# Recognition of CBG18773 by a helical minibinder

An arginine stands out on one helix of CBG18773, a protein from *Caenorhabditis briggsae*, offering a charged tip to acidic partners and a long aliphatic stem to hydrophobic ones. The starting design, a 73-residue minibinder, meets it with both kinds of side chain. All structures and binding outcomes here are computational estimates, and none has been measured.

Target sequence: MRLICLLFLLISLLESAPSTSECKYESFKAKTCLKFITADVEKIGPKEEFDAKKSKFQDFFTCLGEPKCEHSRMLLKIEKTYMDIMERFSEIHSCLGNRTYERHKHTCNYKEKLLNRKDPKFAECMIEKVGKDEKCSSADFEKFKESMKLMPGMFRMMSDYKEKRDEIEKMSDKKNDN

Starting binder: MIFFDDYEDQYEYARENPEKVLRKFVKDLGDLLEDLREAVDSGDIDEARDILTAIKNLIENTLEIFERVRRDR

In silico complex, binder last:
Amino acid sequence: MRLICLLFLLISLLESAPSTSECKYESFKAKTCLKFITADVEKIGPKEEFDAKKSKFQDFFTCLGEPKCEHSRMLLKIEKTYMDIMERFSEIHSCLGNRTYERHKHTCNYKEKLLNRKDPKFAECMIEKVGKDEKCSSADFEKFKESMKLMPGMFRMMSDYKEKRDEIEKMSDKKNDN
Amino acid sequence: MIFFDDYEDQYEYARENPEKVLRKFVKDLGDLLEDLREAVDSGDIDEARDILTAIKNLIENTLEIFERVRRDR
């Protein structure tokens, strides 16, 4: 009785968990789907420019579907967060254009660190620089601050995603014996 | 593809697309020089210092990436 119940529970857990083979497939699929998202996505522009970019994010979401594996789920969260940030930037474009944003990014980006935008100091620096610019209303500046508060966690999750993706891709290529 | 602005992503993109990276560098540097001229004309020393920092960081990052591209051929 107890052994049969435990076996049934274990079978149910195994049936719901993705295999290594499935996760390797999702890694390949994610690479293919990421081709919808181009290098100009971070450029801040007016709402109609963003609406075109939003279409590319939606193509990526449709392509990736409902992933089962942790690394693919992380990528989905990352790209949704990034899309939300770019949407907010498009809503404040009138007071924070791409040229000004890129200038502050260069000022606040510390090149001797591999991933400066993971460091909360980058977001703090950006908030300070934009806050001194009186062009933005309080409401627009709050949208900017909320977006910058998301960036350290998003870039940290991107690093974690790359590590998990690399681990999955190496499992079948690993030399185990001599 | 450039999704996030870290050093390894920039290196890989520059190895595959050196002309596009250099064109963006020239555009960004030109924009910063125009902004610097405006800060100097208005006497805004703090803004000028920030812009000089941005110029320094842009140049150093670009040189470091292309030195690695050359070394790692």

That arginine, target R103, forms salt bridges with binder D35 and E47 and lies against binder L32 and I51. Nearby, binder D50 engages target T107 and K129, while binder D6 and D9 pair with target K162. Each mutant is built from and compared with the reference, the best design so far. Mutations always refer to the binder.

## 1. D6N/L58M

D6N/L58M is predicted to be deleterious, and the starting design remains the reference. Neutralizing loop residue 6 removes its salt bridge to target K162. On helix 3, methionine reaches target Y110, where leucine only grazed H106. The binder shifts, gaining polar contacts elsewhere, but its D50 lets go of target T107. The losses may outweigh the gains, though neither mutation is tested alone.

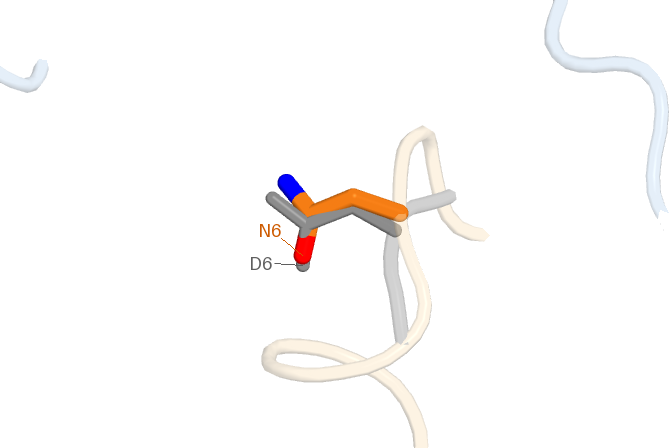
D6N with the old binder laid onto the new pose, old side chain gray and new orange; target residues, blue in other close-ups, are too distant to be drawn. Dashes in these pictures mark polar contacts in a single prediction; only those that persist from model to model count as bonds in the text.

## 2. D5A/D44N/A54G

The prediction for D5A/D44N/A54G is beneficial, and all three mutations enter the reference. Loop residue 5, which as aspartate only brushed target R117 and F155, now rests against F155, a suitable partner for a methyl group. Loop residue 44 makes no lasting contact in either form. On helix 3, glycine gives up alanine's packing against target H106, which binder L32 now meets. The credit cannot be divided among the three.

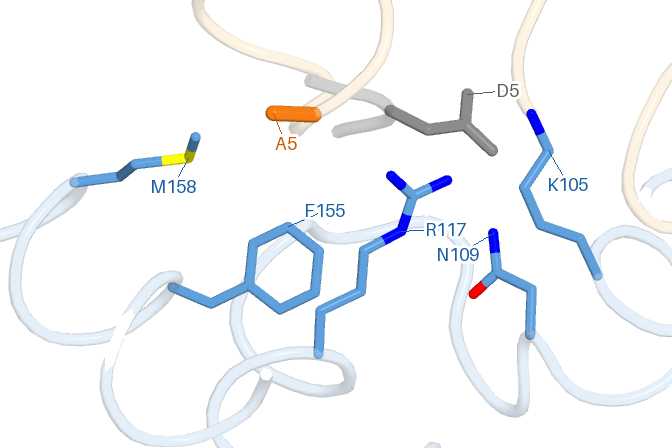
D5A with target K105, N109, R117, F155 and M158.

## 3. F4I/D50E

F4I/D50E is predicted to be deleterious and is dropped. Loop residue 4 only skims the target before and after. On helix 3, glutamate preserves the salt bridge to target K129 but leans on that lysine instead of T107. The binder moves, and the salt bridge to target R103 passes from its E47 to its D35. The longer acid may fit less well, although F4I could also contribute.

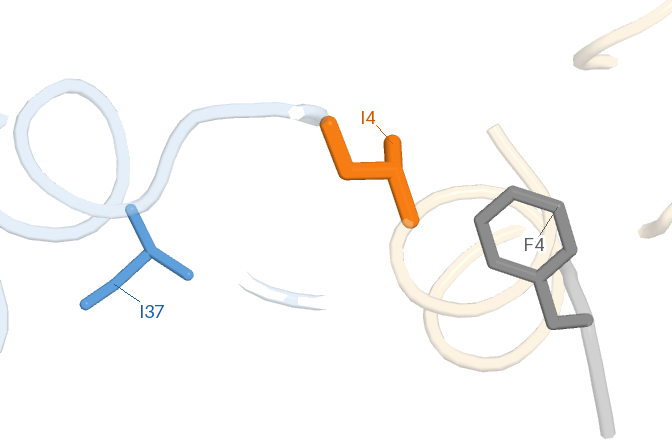
F4I near target I37, with the old binder superimposed on the new pose.

## 4. D28M/I51E/E64L

Together, D28M/I51E/E64L are predicted to be strongly deleterious, so the reference stands. Methionine on helix 2 hardly engages the target. On helix 3, E51 replaces hydrophobic contact with target R103 by a salt bridge, while L64 forfeits one to target K113. Binder D31 also loses its ion pair with target R99. The new salt bridge apparently cannot repay these losses.

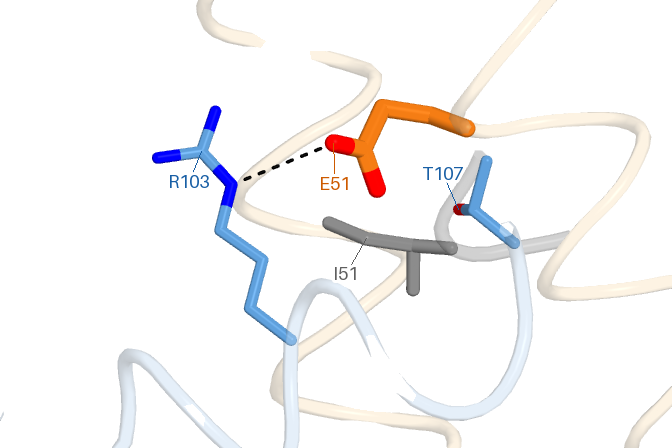
I51E beside target R103 and T107.

## 5. D9N/G54F/L58V

D9N/G54F/L58V is predicted to be strongly deleterious and is discarded. In the reference, all three positions touch the target lightly: D9 on helix 1 at K162, and G54 and L58 on helix 3 around H106. The mutant cannot be placed reliably, so contacts cannot explain the result. Crowding by a large ring in place of glycine is one possibility.

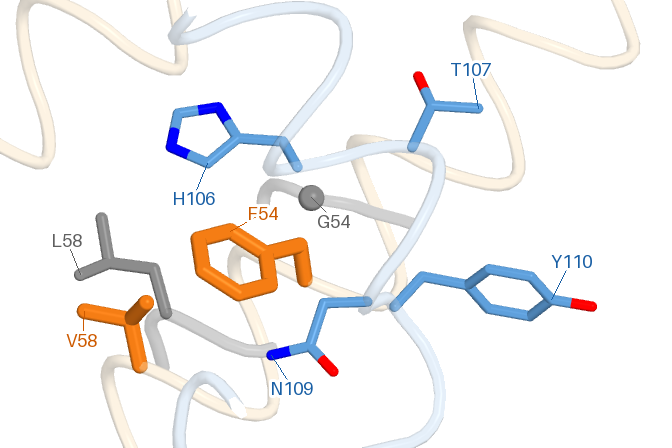
G54F and L58V with target H106, T107, N109 and Y110.

## 6. A5N/D28F

A strongly deleterious effect is predicted for A5N/D28F, and neither mutation is kept. In the loop, asparagine retains alanine's contact with target F155 and adds R117. On helix 2, phenylalanine only grazes target E102 and H106, and binder L32 loses its hold on H106. A polar amide against an aromatic ring, or a poorly buried phenylalanine, could be responsible.

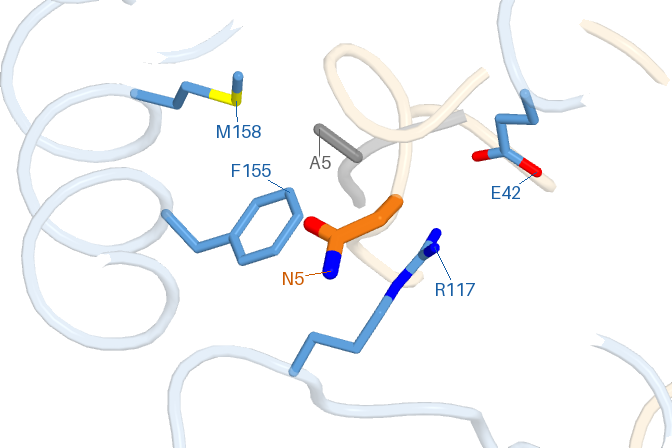
A5N among target E42, R117, F155 and M158.

## 7. E8I/E60K

E8I/E60K is predicted to be neutral, leaving the reference unchanged. Neither glutamate had a stable partner. Isoleucine on helix 1 now lies against target M158, Y161 and K162, while lysine on helix 3 just reaches target Y110. The binder repositions, bringing its Y7 onto target F155 and M158. The contacts do not reveal why this added packing brings no advantage.

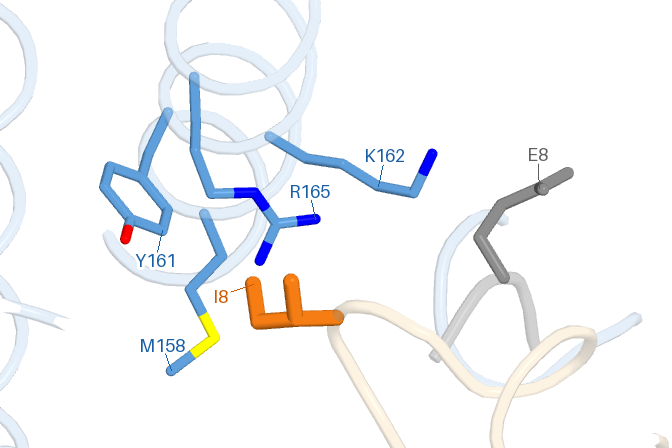
E8I with target M158, Y161, K162 and R165, the old binder overlaid on the new pose.

## 8. E8Y/K24H

The prediction for E8Y/K24H is also neutral, and the pair is not retained. Tyrosine gives the previously free position 8 a contact with target L34, while position 24 on helix 2 stays unengaged. In the altered pose, binder Y7 meets target E79 and M158. Again, added contact along helix 1 yields no net predicted gain.

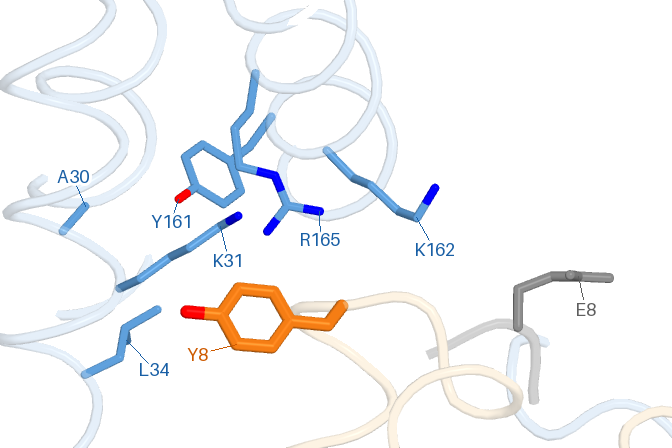
E8Y with target residues including L34, Y161 and K162, the old binder overlaid on the new pose.

## 9. I2R/D31K

I2R/D31K is predicted to be beneficial and becomes the reference. Loop residue 2, formerly without a partner, forms a salt bridge with target E79. On helix 2, residue 31 stays against target R99 but exchanges an ion pair for a like-charge approach, normally a penalty. The binder resettles, placing its F3 against target Y101 and its F4 against target M154. Better anchoring of the N-terminal loop plausibly outweighs the repulsion, though either mutation could drive the movement.

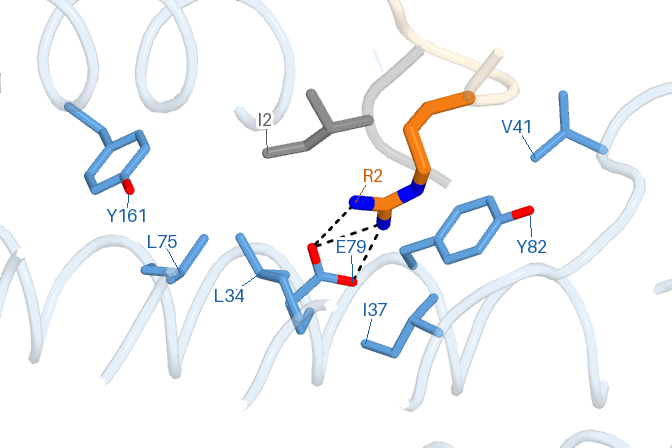
I2R with target residues including I37, V41, E79 and Y82.

## 10. I51L

I51L is predicted to be neutral, so isoleucine stays. Both isomers reach from helix 3 to lie against target R103, suggesting that this contact tolerates different aliphatic shapes. The like-charge approach of binder K31 to target R99 disappears without evident benefit.

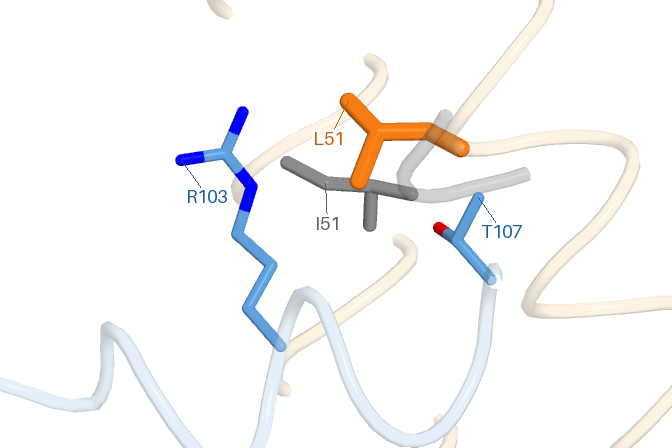
I51L beside target R103 and T107.

## 11. D50Q

On its own, D50Q is predicted to be strongly deleterious, and aspartate is retained. Glutamine still touches target T107, but the backbone hydrogen bond there is lost, and the salt bridge to target K129 becomes a hydrogen bond. The pose changes too, separating binder F3 from target Y101. Taken with the earlier glutamate mutant, this suggests that both negative charge and short reach matter here.

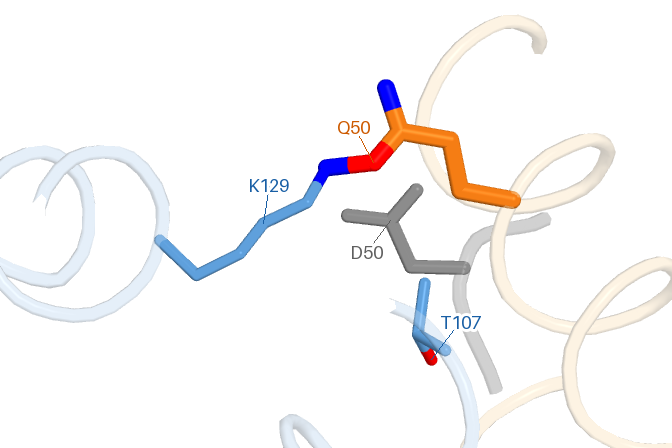
D50Q with target T107 and K129.

## 12. D35Q/D50T

D35Q/D50T is predicted to be strongly deleterious and is set aside. On helix 2, glutamine trades a salt bridge with target R99 for a hydrogen bond to R103. Threonine preserves the contacts with target T107 but loses K129. As the binder shifts, its F3 and F4 leave target Y101, Y82 and M154, though the loop finds other partners. Hydrogen bonds seem to be poor substitutes for ion pairs on this basic surface.

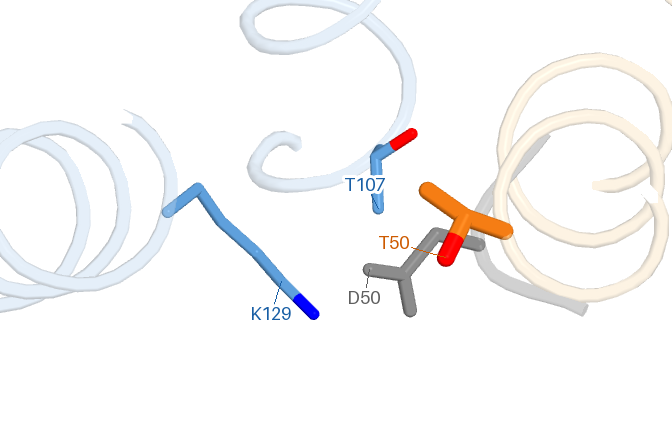
D50T with target T107 and K129.

## 13. R2H/Q10H

A neutral outcome is predicted for R2H/Q10H, and the reference holds. Histidine at position 2 gives up the salt bridge to target E79, but nestles against I37 and Y82 and makes a backbone hydrogen bond with E42. Position 10 on helix 1 has no persistent contact either way. The new loop interactions appear to compensate for the old.

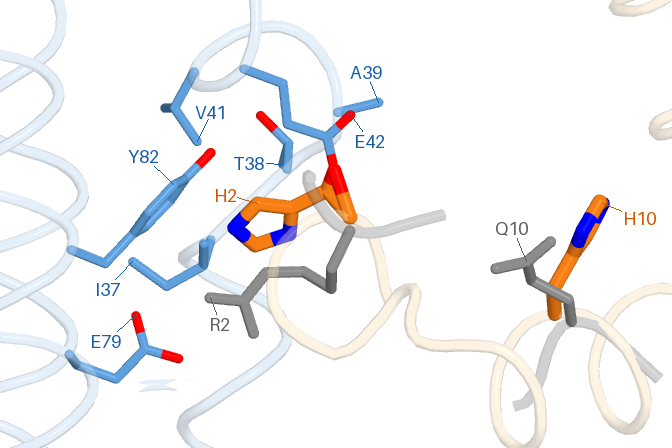
R2H and Q10H with target residues including I37, E42, E79 and Y82.

## 14. D9A

D9A is predicted to be deleterious and is not adopted. In the current reference, this helix 1 aspartate pairs with target K162, whereas alanine finds no partner. Binder N61 also loses its hydrogen bond to the backbone of target N109, and binder E47 approaches the like-charged target D133. The salt bridge may therefore help to seat the wider interface.

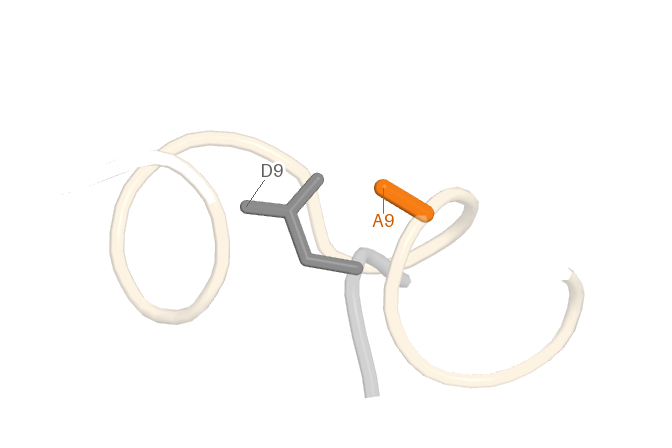
D9A with the old binder laid onto the new pose and no target residue near enough to draw.

## 15. R15K

R15K is predicted to be beneficial and is carried into the reference. The exchange preserves positive charge on helix 1, and neither side chain makes lasting contact with the target. The contacts leave this gain unexplained.

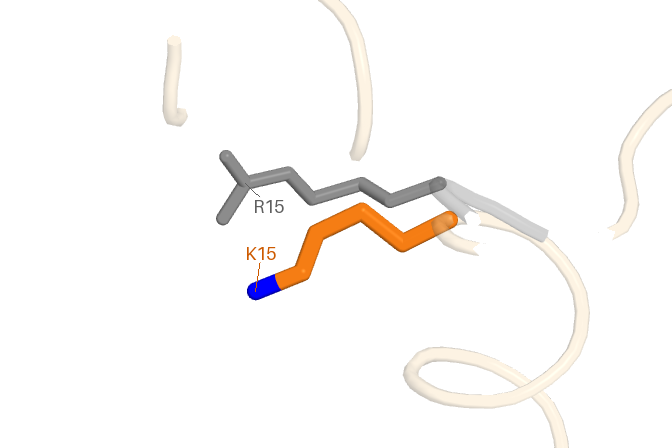
R15K, with no target residue near enough to draw.

## 16. K31N/G54F

For K31N/G54F the prediction is strongly deleterious, and the reference is kept. Asparagine leaves the positive charges of target K43 and R99 to hydrogen-bond with H106. Phenylalanine presses against target T107, Y110 and K111, where glycine made only glancing contact with H106 and T107. These changes look attractive locally, but the binder shifts and its F3 abandons target E42, K43 and I44 for Y82 and M158. Both mutants containing G54F fare badly, hinting that bulk here displaces the binder, although neither isolates it.

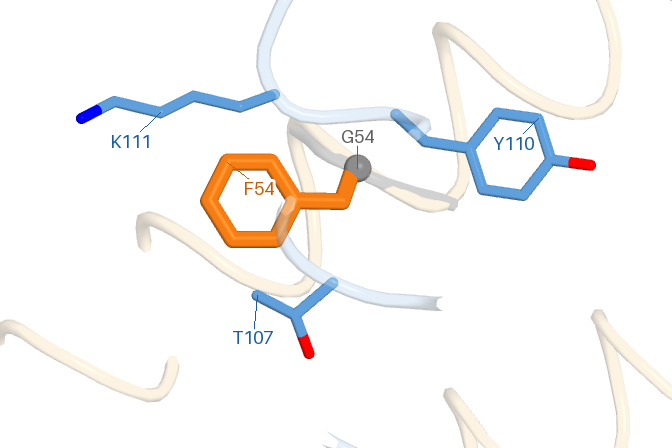
G54F with target T107, Y110 and K111, the old binder overlaid on the new pose.

## The final design and what the target wants

The best design overall is mutant 15, which carries I2R/D5A/R15K/D31K/D44N/A54G. It is predicted to be far better than the start, and its interface is modelled with confidence.

Final binder: MRFFADYEDQYEYAKENPEKVLRKFVKDLGKLLEDLREAVDSGNIDEARDILTGIKNLIENTLEIFERVRRDR

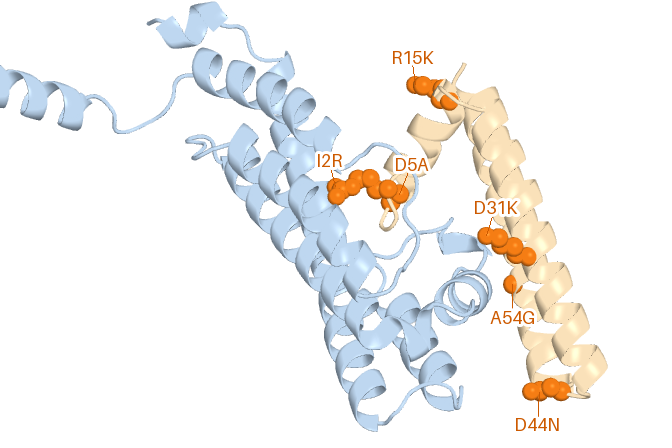
The final complex, with the target pale blue, the binder pale orange and side chains that differ from the start as orange spheres.

The predictions favor acidic side chains facing the target's basic residues. The clearest cases are binder D50, against target T107 and K129, and binder D9, against target K162. Binder D35 and E47 pair with target R99 and R103, and aliphatic residues flank R103: leucine at binder position 32, and isoleucine or leucine at 51. Binder N57 and N61 add hydrogen bonds to the target backbone.

They also favor a well-seated N-terminal loop. Binder F3 and F4 occupy a hydrophobic surface that includes target Y82, M86, F89, Y101, M154 and F155, while position 2 accepts arginine or histidine. Small residues at binder positions 5 and 54 are preferred, though only combined mutations support this.

The changes to avoid, according to the predictions, are replacing D50 and removing the charge of D9. Less certainly, they include a bulky ring at position 54 and large hydrophobic residues at 28. Extra packing at position 8 brings no predicted advantage in the combinations tried.